Mutating an antibody Fv against a Bacillaceae glycosyltransferase

The target is a glycosyltransferase from Bacillaceae, possibly a single domain of it: MKVSIITCTIRDQFMENVFRNYKQQQWDEKELIIILNKDELNLSKWQKEAENYQNVRVFQLHEGATLGDCLNFGILKANYDYIAKFDDDDCYGPNYLLNSMKAFENDDVFIIGKSSYYVYFTNKKH

The starting Fv has a heavy chain (HC) and a light chain (LC), each numbered sequentially: VH: EVQLVESGAEVKKPGSSVKVSCKASGGTFSNYVDTWVRQAPGQGLEWVGGFDPTKGETNYAQKFQGRVTITADESTSTAYMELTSLTSEDTAVYYCARRRKQYDNPLHPWGQGTLVTVSS VL: DIQLTQSPSSLSASVGDRVTITCQASQDVRLFFNWYQQKPGKAPNLLIYDALAFQTGVPSRFRGSGSGTDFTFTISSLQPEDIATYYCQQGLTDNPTFGQGTRLEIK

A model of the two together, with the target as the first chain:
């Protein structure tokens, strides 16, 4: 089971936290999709930092885009069937994905976040 | 950062052929589709075709089927577009560009363009 | 084949004006829609891809929006260096198609 992690952010100060939350997950088959939702954020800086990690891509959307727009864009870019949403300012311990994926062994729910909200995502191509 | 450099301008007679080259520096050749787009004087952009060097697969606009051949030489990082049976309507600037496979379909980067003039 | 109808074909505006260019696709292309700027004598240059995303180095005054069949490109405050022709392009299929272009002039 492979997981695409989507993180939307408007704040440079959480850069280190975003990458740490990803790196420390005890789940090998993962990618991180970072969406910068503020015009003044430096895309090149985030892309350069992303080069230090496996399977990380960075995009920038206009600050007028909603959180829903950013999430939908991230799902469009996702390579994997399971979607997890990480907030830029939260802490996700090393076992977060492992424990979350165990909870979904019997379900087809593919979005995992700190909220209880889940979005169904199958092998249907979109 | 990949850069694309095209061969120099050409003047051709009707009925002849032209072969335009596009040399890439940086990046891997296998991650892109070599794409060709032309622009007649004062006109818009027109897709000619593309070549996926990983699969060896070509895709040509219907208008150019039978007259165009797009190839690549991985040893020199150079793509080629050959257009045969030229007419004056083929006078245009020919751009090479790269399109990433799947999910990232914009054309970036572009070559500087090669002017091909077909006149009697 | 996916046809793109771009509007207007040309326009003149003053420095500081808001400029809006629209493009309509003949079928649903989801978010696979790109915008290019072409200055005279130069190759096209990617500004916005997948309807919303900035290409690296593109100023924030350029904005893309829309999905499906209706797409909009906006310059929030026109600058002198924005004199160019702008093209939309659908990226859904392996055989991309372009709008006719919008020639933008500064009054």
């Amino acid at each position: 089971m492979k997981v695409s992690i989507i993180t939307c952010t408007i704040r440079d100060q959480f850069m280190e936290n975003v990458f740490r939350n990803y790196k420390q997950q005890q789940w090998d088959e993962k990618e991180l999709i970072i969406i910068l939702n503020k015009d003044e954020l430096n895309l090149s800086k985030w892309q350069k930092e992303a080069e230090n990690y496996q399977n990380v891509r960075v995009f920038q959307l206009h600050e007028g885009a909603t959180l829903g727009d950013c999430l939908n864009f991230g799902i469009l870019k996702a390579n994997y069937d399971y979607i997890a949403k990480f907030d830029d300012d939260d802490c996700y311990g090393p076992n977060y994905l492992l424990n979350s994926m165990k909870a979904f062994e019997n379900d087809d729910v593919f979005i995992i976040g700190k909220s209880s909200y889940y979005v169904y995502f199958t092998n249907k191509k979109h | 950062e990949v850069q694309l450099v095209e061969s120099g301008a050409e003047v051709k007679k009707p009925g002849s052929s032209v072969k335009v080259s596009c040399k890439a520096s940086g990046g891997t050749f296998s991650n892109y589709v070599d794409t060709w787009v032309r622009q007649a004087p004062g006109q818009g952009l027109e897709w000619v075709g593309g070549f996926d060097p990983t699969k060896g697969e070509t895709n040509y606009a219907q208008k150019f089927q039978g007259r165009v051949t797009i190839t690549a030489d991985e040893s020199t990082s150079t793509a080629y577009m050959e257009l045969t049976s030229l007419t004056s309507e083929d006078t245009a600037v020919y751009y090479c560009a790269r399109r990433r496979k799947q999910y990232d379909n914009p054309l970036h980067p572009w070559g500087q363009g090669t002017l091909v003039t077909v006149s009697s | 084949d996916i046809q793109l109808t771009q509007s207007p074909s040309s326009l003149s505006a003053s420095v500081g004006d808001r400029v809006t260019i629209t493009c309509q696709a003949s079928q649903d292309v989801r978010l696979f829609f790109n915008w290019y700027q072409q200055k005279p004598g130069k190759a096209p240059n990617l500004l916005i891809y997948d309807a919303l995303a900035f290409q690296t180095g593109v100023p924030s005054r350029f904005r893309g929006s829309g999905s499906g069949t209706d797409f909009t490109f906006t310059i929030s405050s026109l600058q002198p260096e924005d004199i160019a022709t702008y093209y939309c392009q659908q990226g859904l299929t392996d055989n991309p198609t372009f709008g006719q272009g919008t020639r933008l002039e500064i009054k």

All structures here are computed models, and every binding outcome is a prediction drawn from them, not a measurement.

What happens with HC D104→G / LC R30→E / LC A53→P? Result: the mutant is predicted to be severely damaged. Originally, HC D104 in CDR-H3 forms a salt bridge with target K77, LC R30 grazes target L76 and H126, and LC A53 in CDR-L2 rests against target F73. The mutant cannot be placed reliably. Proline might distort CDR-L2, but no mutation is isolated.

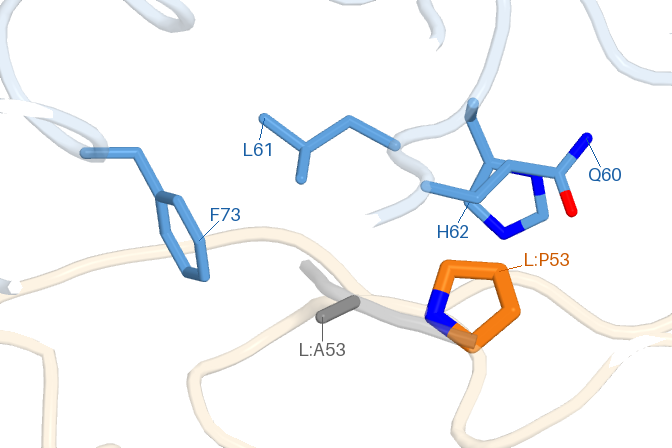
LC A53→P, laid onto the earlier pose near target Q60, L61, H62 and F73, with the old side chain gray, the new one orange and target residues blue. Throughout, dashed lines are the polar contacts of just the one model drawn; the text counts only contacts that most of the models share.

How does LC D50→Q / LC F54→L fare? Result: it scores far below the starting design. LC D50 touches target F73 and pairs with target K77, while LC F54 lies across target Q60, L61 and H62. Losing the charge, the ring or both could explain why no dependable complex emerges.

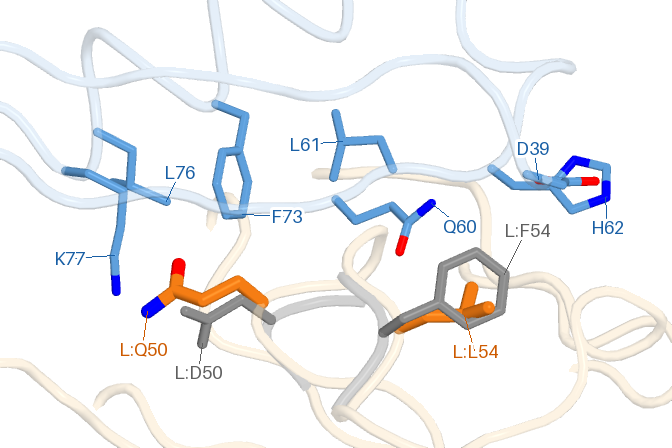
LC F54→L / LC D50→Q, with target Q60, L61, H62, F73 and K77.

What about LC F54→Y? Result: this is predicted to be advantageous and becomes the best design so far. Tyrosine covers the same target residues and keeps the backbone-to-backbone hydrogen bond with target Q60, although the LC G64 backbone loses its bond to target H62. The added hydroxyl may suit this partly polar patch, but no new contact explains the gain.

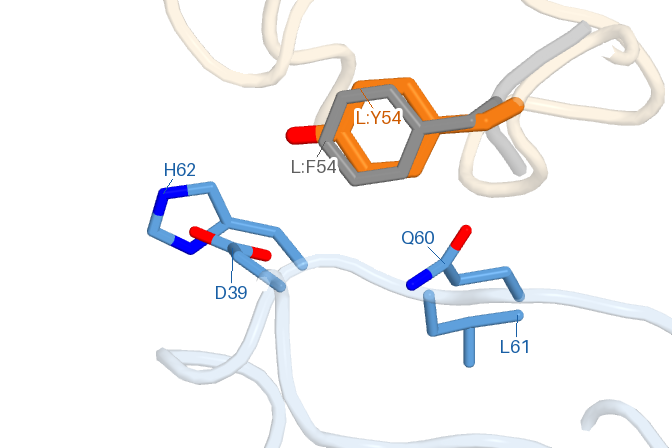
LC F54→Y beside target D39, Q60, L61 and H62.

What follows from LC L31→F / LC F32→W / LC A53→G? Result: the mutant is expected to be a much weaker binder than the best design so far. LC L31 and F32, in CDR-L1, lean on target L76, and LC A53 meets target F73 on the same helix. The mutant's position is uncertain. Larger rings may crowd the helix, or glycine may loosen CDR-L2.

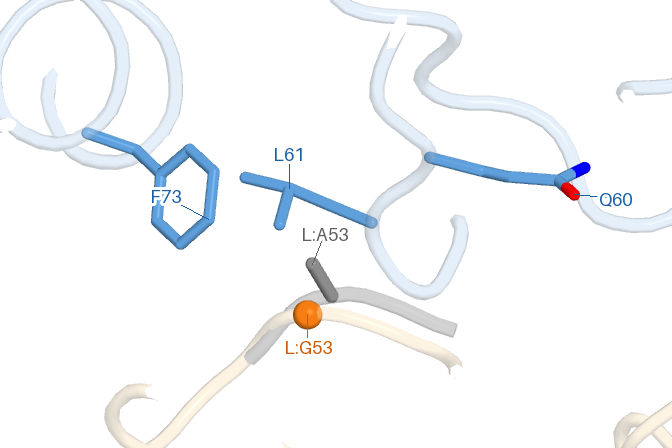
LC A53→G near target Q60, L61 and F73.

Where does HC D104→G / LC L31→I lead? Result: it outperforms the best design so far in silico, and both mutations are kept. LC I31 reaches target F73 as well as L76, though LC F32 loosens its contact with target L76. HC G104 only brushes target K77, so that salt bridge is dispensable here. The branched isoleucine may fit the hydrophobic helix face better, but the credit cannot be divided.

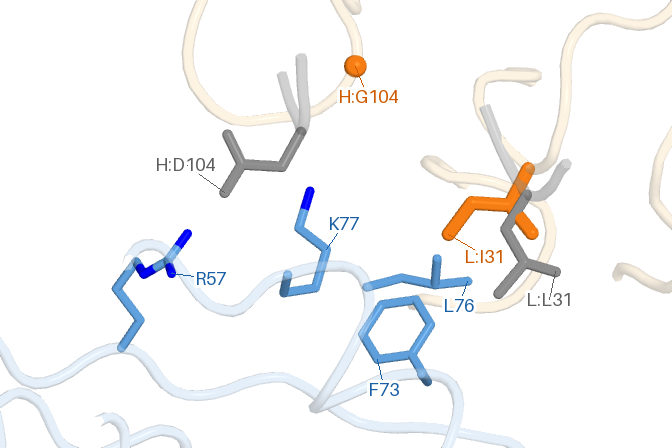
LC L31→I / HC D104→G, with target R57, F73, L76 and K77.

What does HC Q102→F / LC R30→S / LC N95→T do? Result: the mutant is expected to be a stronger binder, and all three mutations carry forward. HC Q102 skims target R57 and K77, whereas the phenylalanine finds no lasting partner in this model. LC position 30 still grazes target L76, and LC position 95 stays off the interface. These contacts do not explain the improvement.

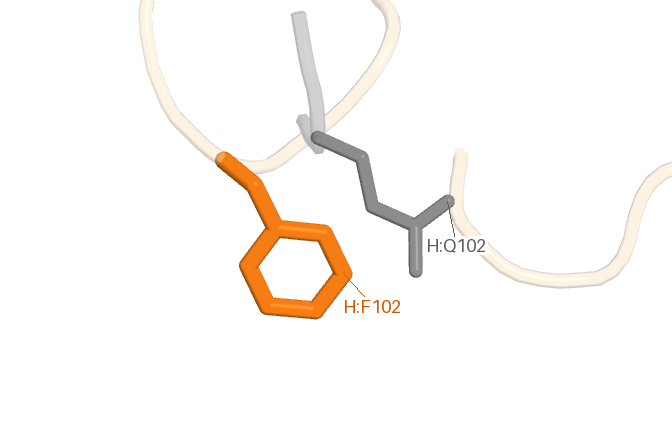
HC Q102→F, with no target residue close enough to draw.

How about HC Y103→R / LC S30→P / LC Y49→R? Result: it scores below the best design so far. Framework residue LC 49 still contacts target F59, but as arginine it brings a positive charge close to target K77. HC R103 lightly touches target L76, K77 and A78, where tyrosine brushed only K77, and LC P30 loses a faint contact with target L76. Charge repulsion is a plausible cause, though not an isolated one.

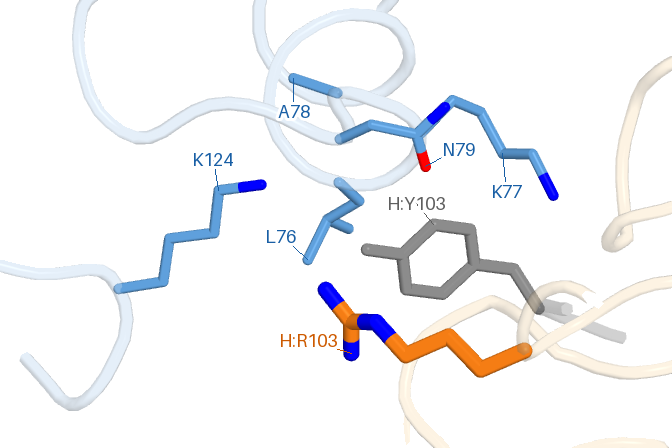
HC Y103→R near target L76, K77 and A78.

What is the effect of LC Y54→D? Result: it is predicted to be highly damaging, and the model no longer settles on a binding position. Aspartate could in principle keep the backbone bond to target Q60, but it is too short to cover target Q60, L61 and H62 as the ring does, and its charge is costly to bury. This single mutation suggests that the aromatic side chain matters.

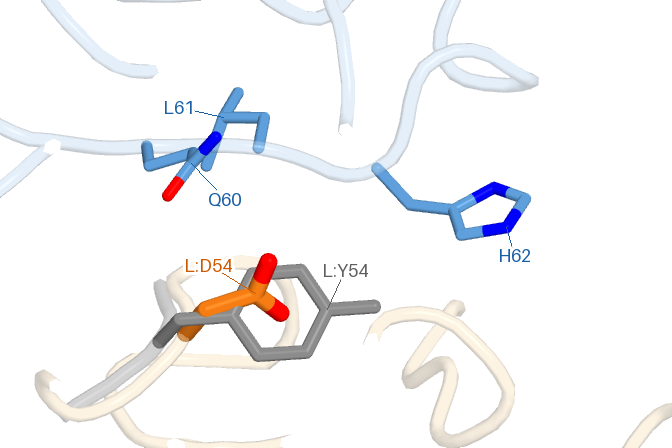
LC Y54→D beside target Q60, L61 and H62.

What comes of HC K55→S / HC R99→S? Result: the mutant underperforms the best design so far in silico. Neither position, in CDR-H2 and CDR-H3 respectively, keeps in contact with the target before or after, so any effect is presumably indirect.

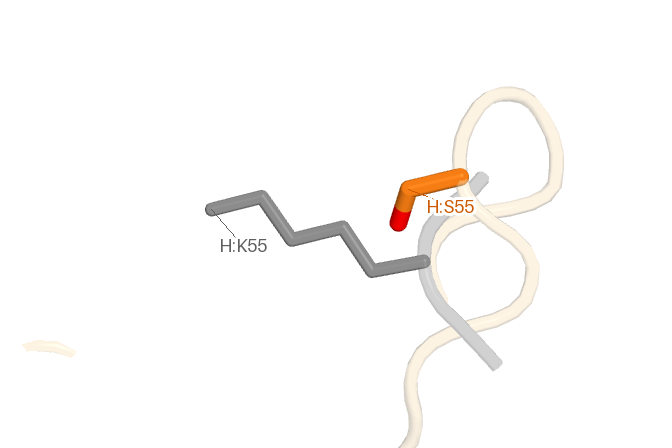
HC K55→S, with no target residue within drawing range.

And HC K55→S / HC E57→T / HC R99→S? Result: this too scores below the best design so far. HC position 57 also lies off the interface with either side chain. Adding threonine does not rescue the pair, and the contacts again offer no explanation.

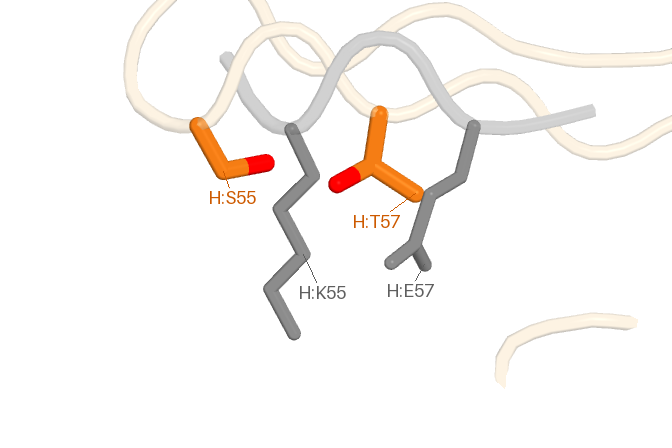
HC K55→S / HC E57→T, with no target residue near enough to show.

How does HC Y103→F / LC A53→L / LC Y54→L turn out? Result: it is expected to be a far weaker binder, with no trustworthy placement. HC Y103 only grazes target K77 beforehand, but LC A53 nestles against target F59 and F73, where leucine may be too bulky. The ring at LC position 54 is also removed, which could suffice.

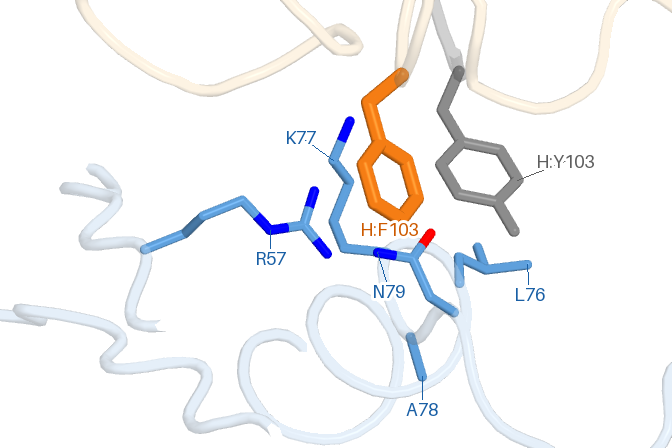
HC Y103→F, laid onto the earlier pose near target R57, L76, K77 and A78.

What happens with HC P53→S / HC K55→S / LC L92→Y? Result: the combination is predicted to be advantageous and becomes the best design so far. None of these positions holds a target contact before or after. In this model, however, HC F102 lies against target V56 and R57, and HC Y103 hydrogen-bonds to the backbone of target V58. The mutations may indirectly help CDR-H3 settle on that strand.

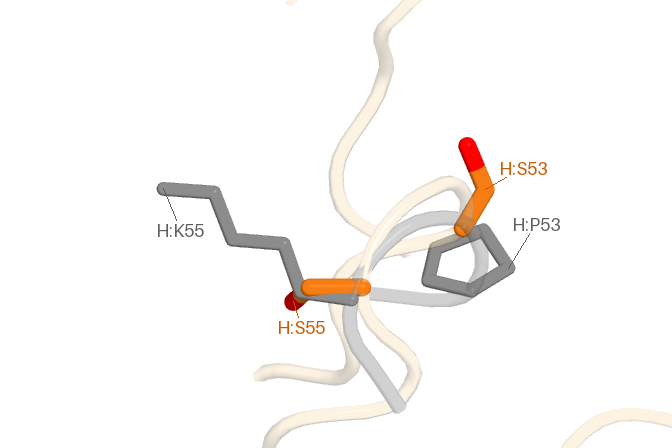
HC P53→S / HC K55→S, with the old binder laid onto the new pose and no target residue close enough to draw.

What about HC R99→S / LC P96→S? Result: it scores far below the best design so far. Neither site engages the target, yet HC F102 trades its packing against target V56 and R57 for a backbone hydrogen bond to R57, and HC Y103 loses its bond to target V58. Every mutant carrying HC R99→S has fallen behind, so the arginine may support CDR-H3, although it is never changed alone.

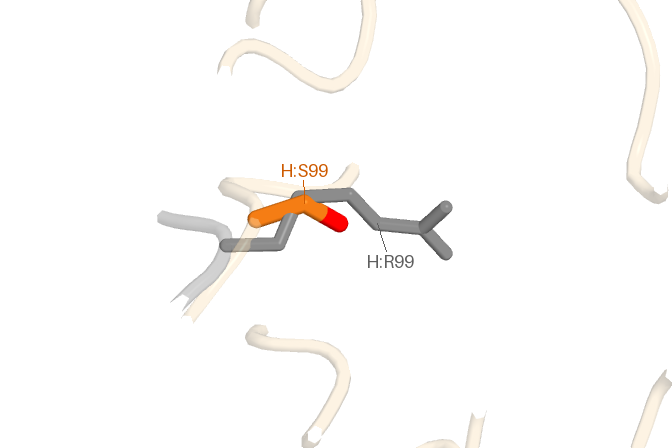
HC R99→S, with no target residue close enough to appear.

Where does HC G104→L / LC F32→W / LC A53→G leave the design? Result: it is predicted to be severely damaging, and the complex cannot be modelled with confidence. Beforehand, HC G104 skims target K77, LC F32 skims target L76 and K77, and LC A53 touches target F59 and F73. The two LC mutations have fared badly together before, which casts suspicion on the pair without separating them.

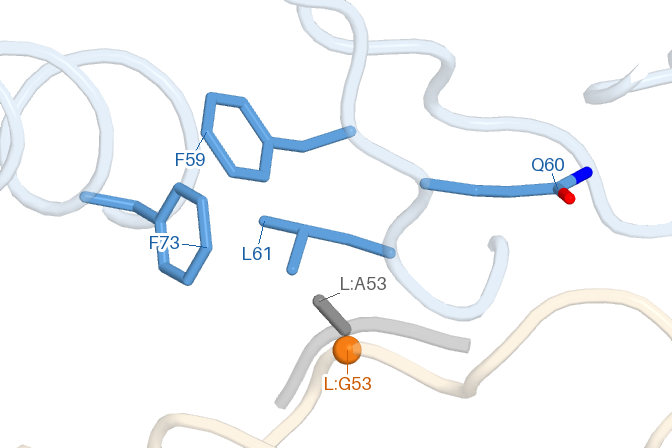
LC A53→G near target F59, Q60, L61 and F73.

What does LC L52→T do? Result: it greatly underperforms in silico, leaving the binding position unresolved. LC L52 spans target L61 on a strand and target F73 on the helix. The shorter, more polar threonine probably cannot fill that hydrophobic gap.

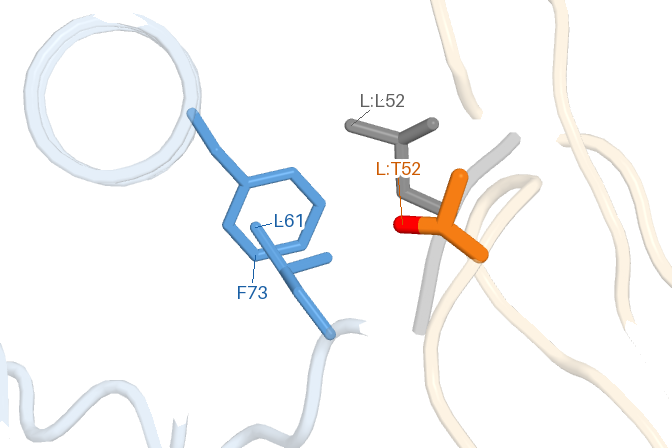
LC L52→T beside target L61 and F73.

The best design overall is the one reached with HC P53→S / HC K55→S / LC L92→Y. It also carries HC Q102→F / HC D104→G / LC R30→S / LC L31→I / LC F54→Y / LC N95→T. Its interface is modelled with confidence, and it is expected to be a much stronger binder than the start.

Its sequence is: VH: EVQLVESGAEVKKPGSSVKVSCKASGGTFSNYVDTWVRQAPGQGLEWVGGFDSTSGETNYAQKFQGRVTITADESTSTAYMELTSLTSEDTAVYYCARRRKFYGNPLHPWGQGTLVTVSS VL: DIQLTQSPSSLSASVGDRVTITCQASQDVSIFFNWYQQKPGKAPNLLIYDALAYQTGVPSRFRGSGSGTDFTFTISSLQPEDIATYYCQQGYTDTPTFGQGTRLEIK

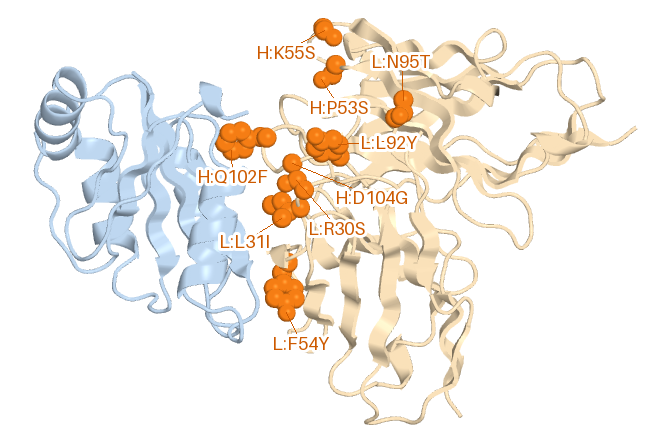
The whole final complex, with the target pale blue, the binder pale orange and side chains that differ from the start as orange spheres.

For this target, the predictions favor an interface centered on CDR-L2. Single mutations give the clearest evidence: LC position 54 wants an aromatic ring, preferably tyrosine, over target Q60, L61 and H62, and LC position 52 wants a hydrophobic side chain such as leucine against target L61 and F73.

Combined mutations suggest keeping a small alanine at LC 53, aspartate at LC 50 to pair with target K77, tyrosine at LC 49 against target F59, and isoleucine at LC 31 against target F73 and L76. In the final model, aromatic HC F102 and Y103 extend the interface along target N55 to F59.

The predictions argue against short or charged replacements for LC Y54 and against threonine at LC 52. More tentatively, they discourage positive charge near target K77, tryptophan at LC 32, and replacing HC R99, even though it makes no lasting contact with the target.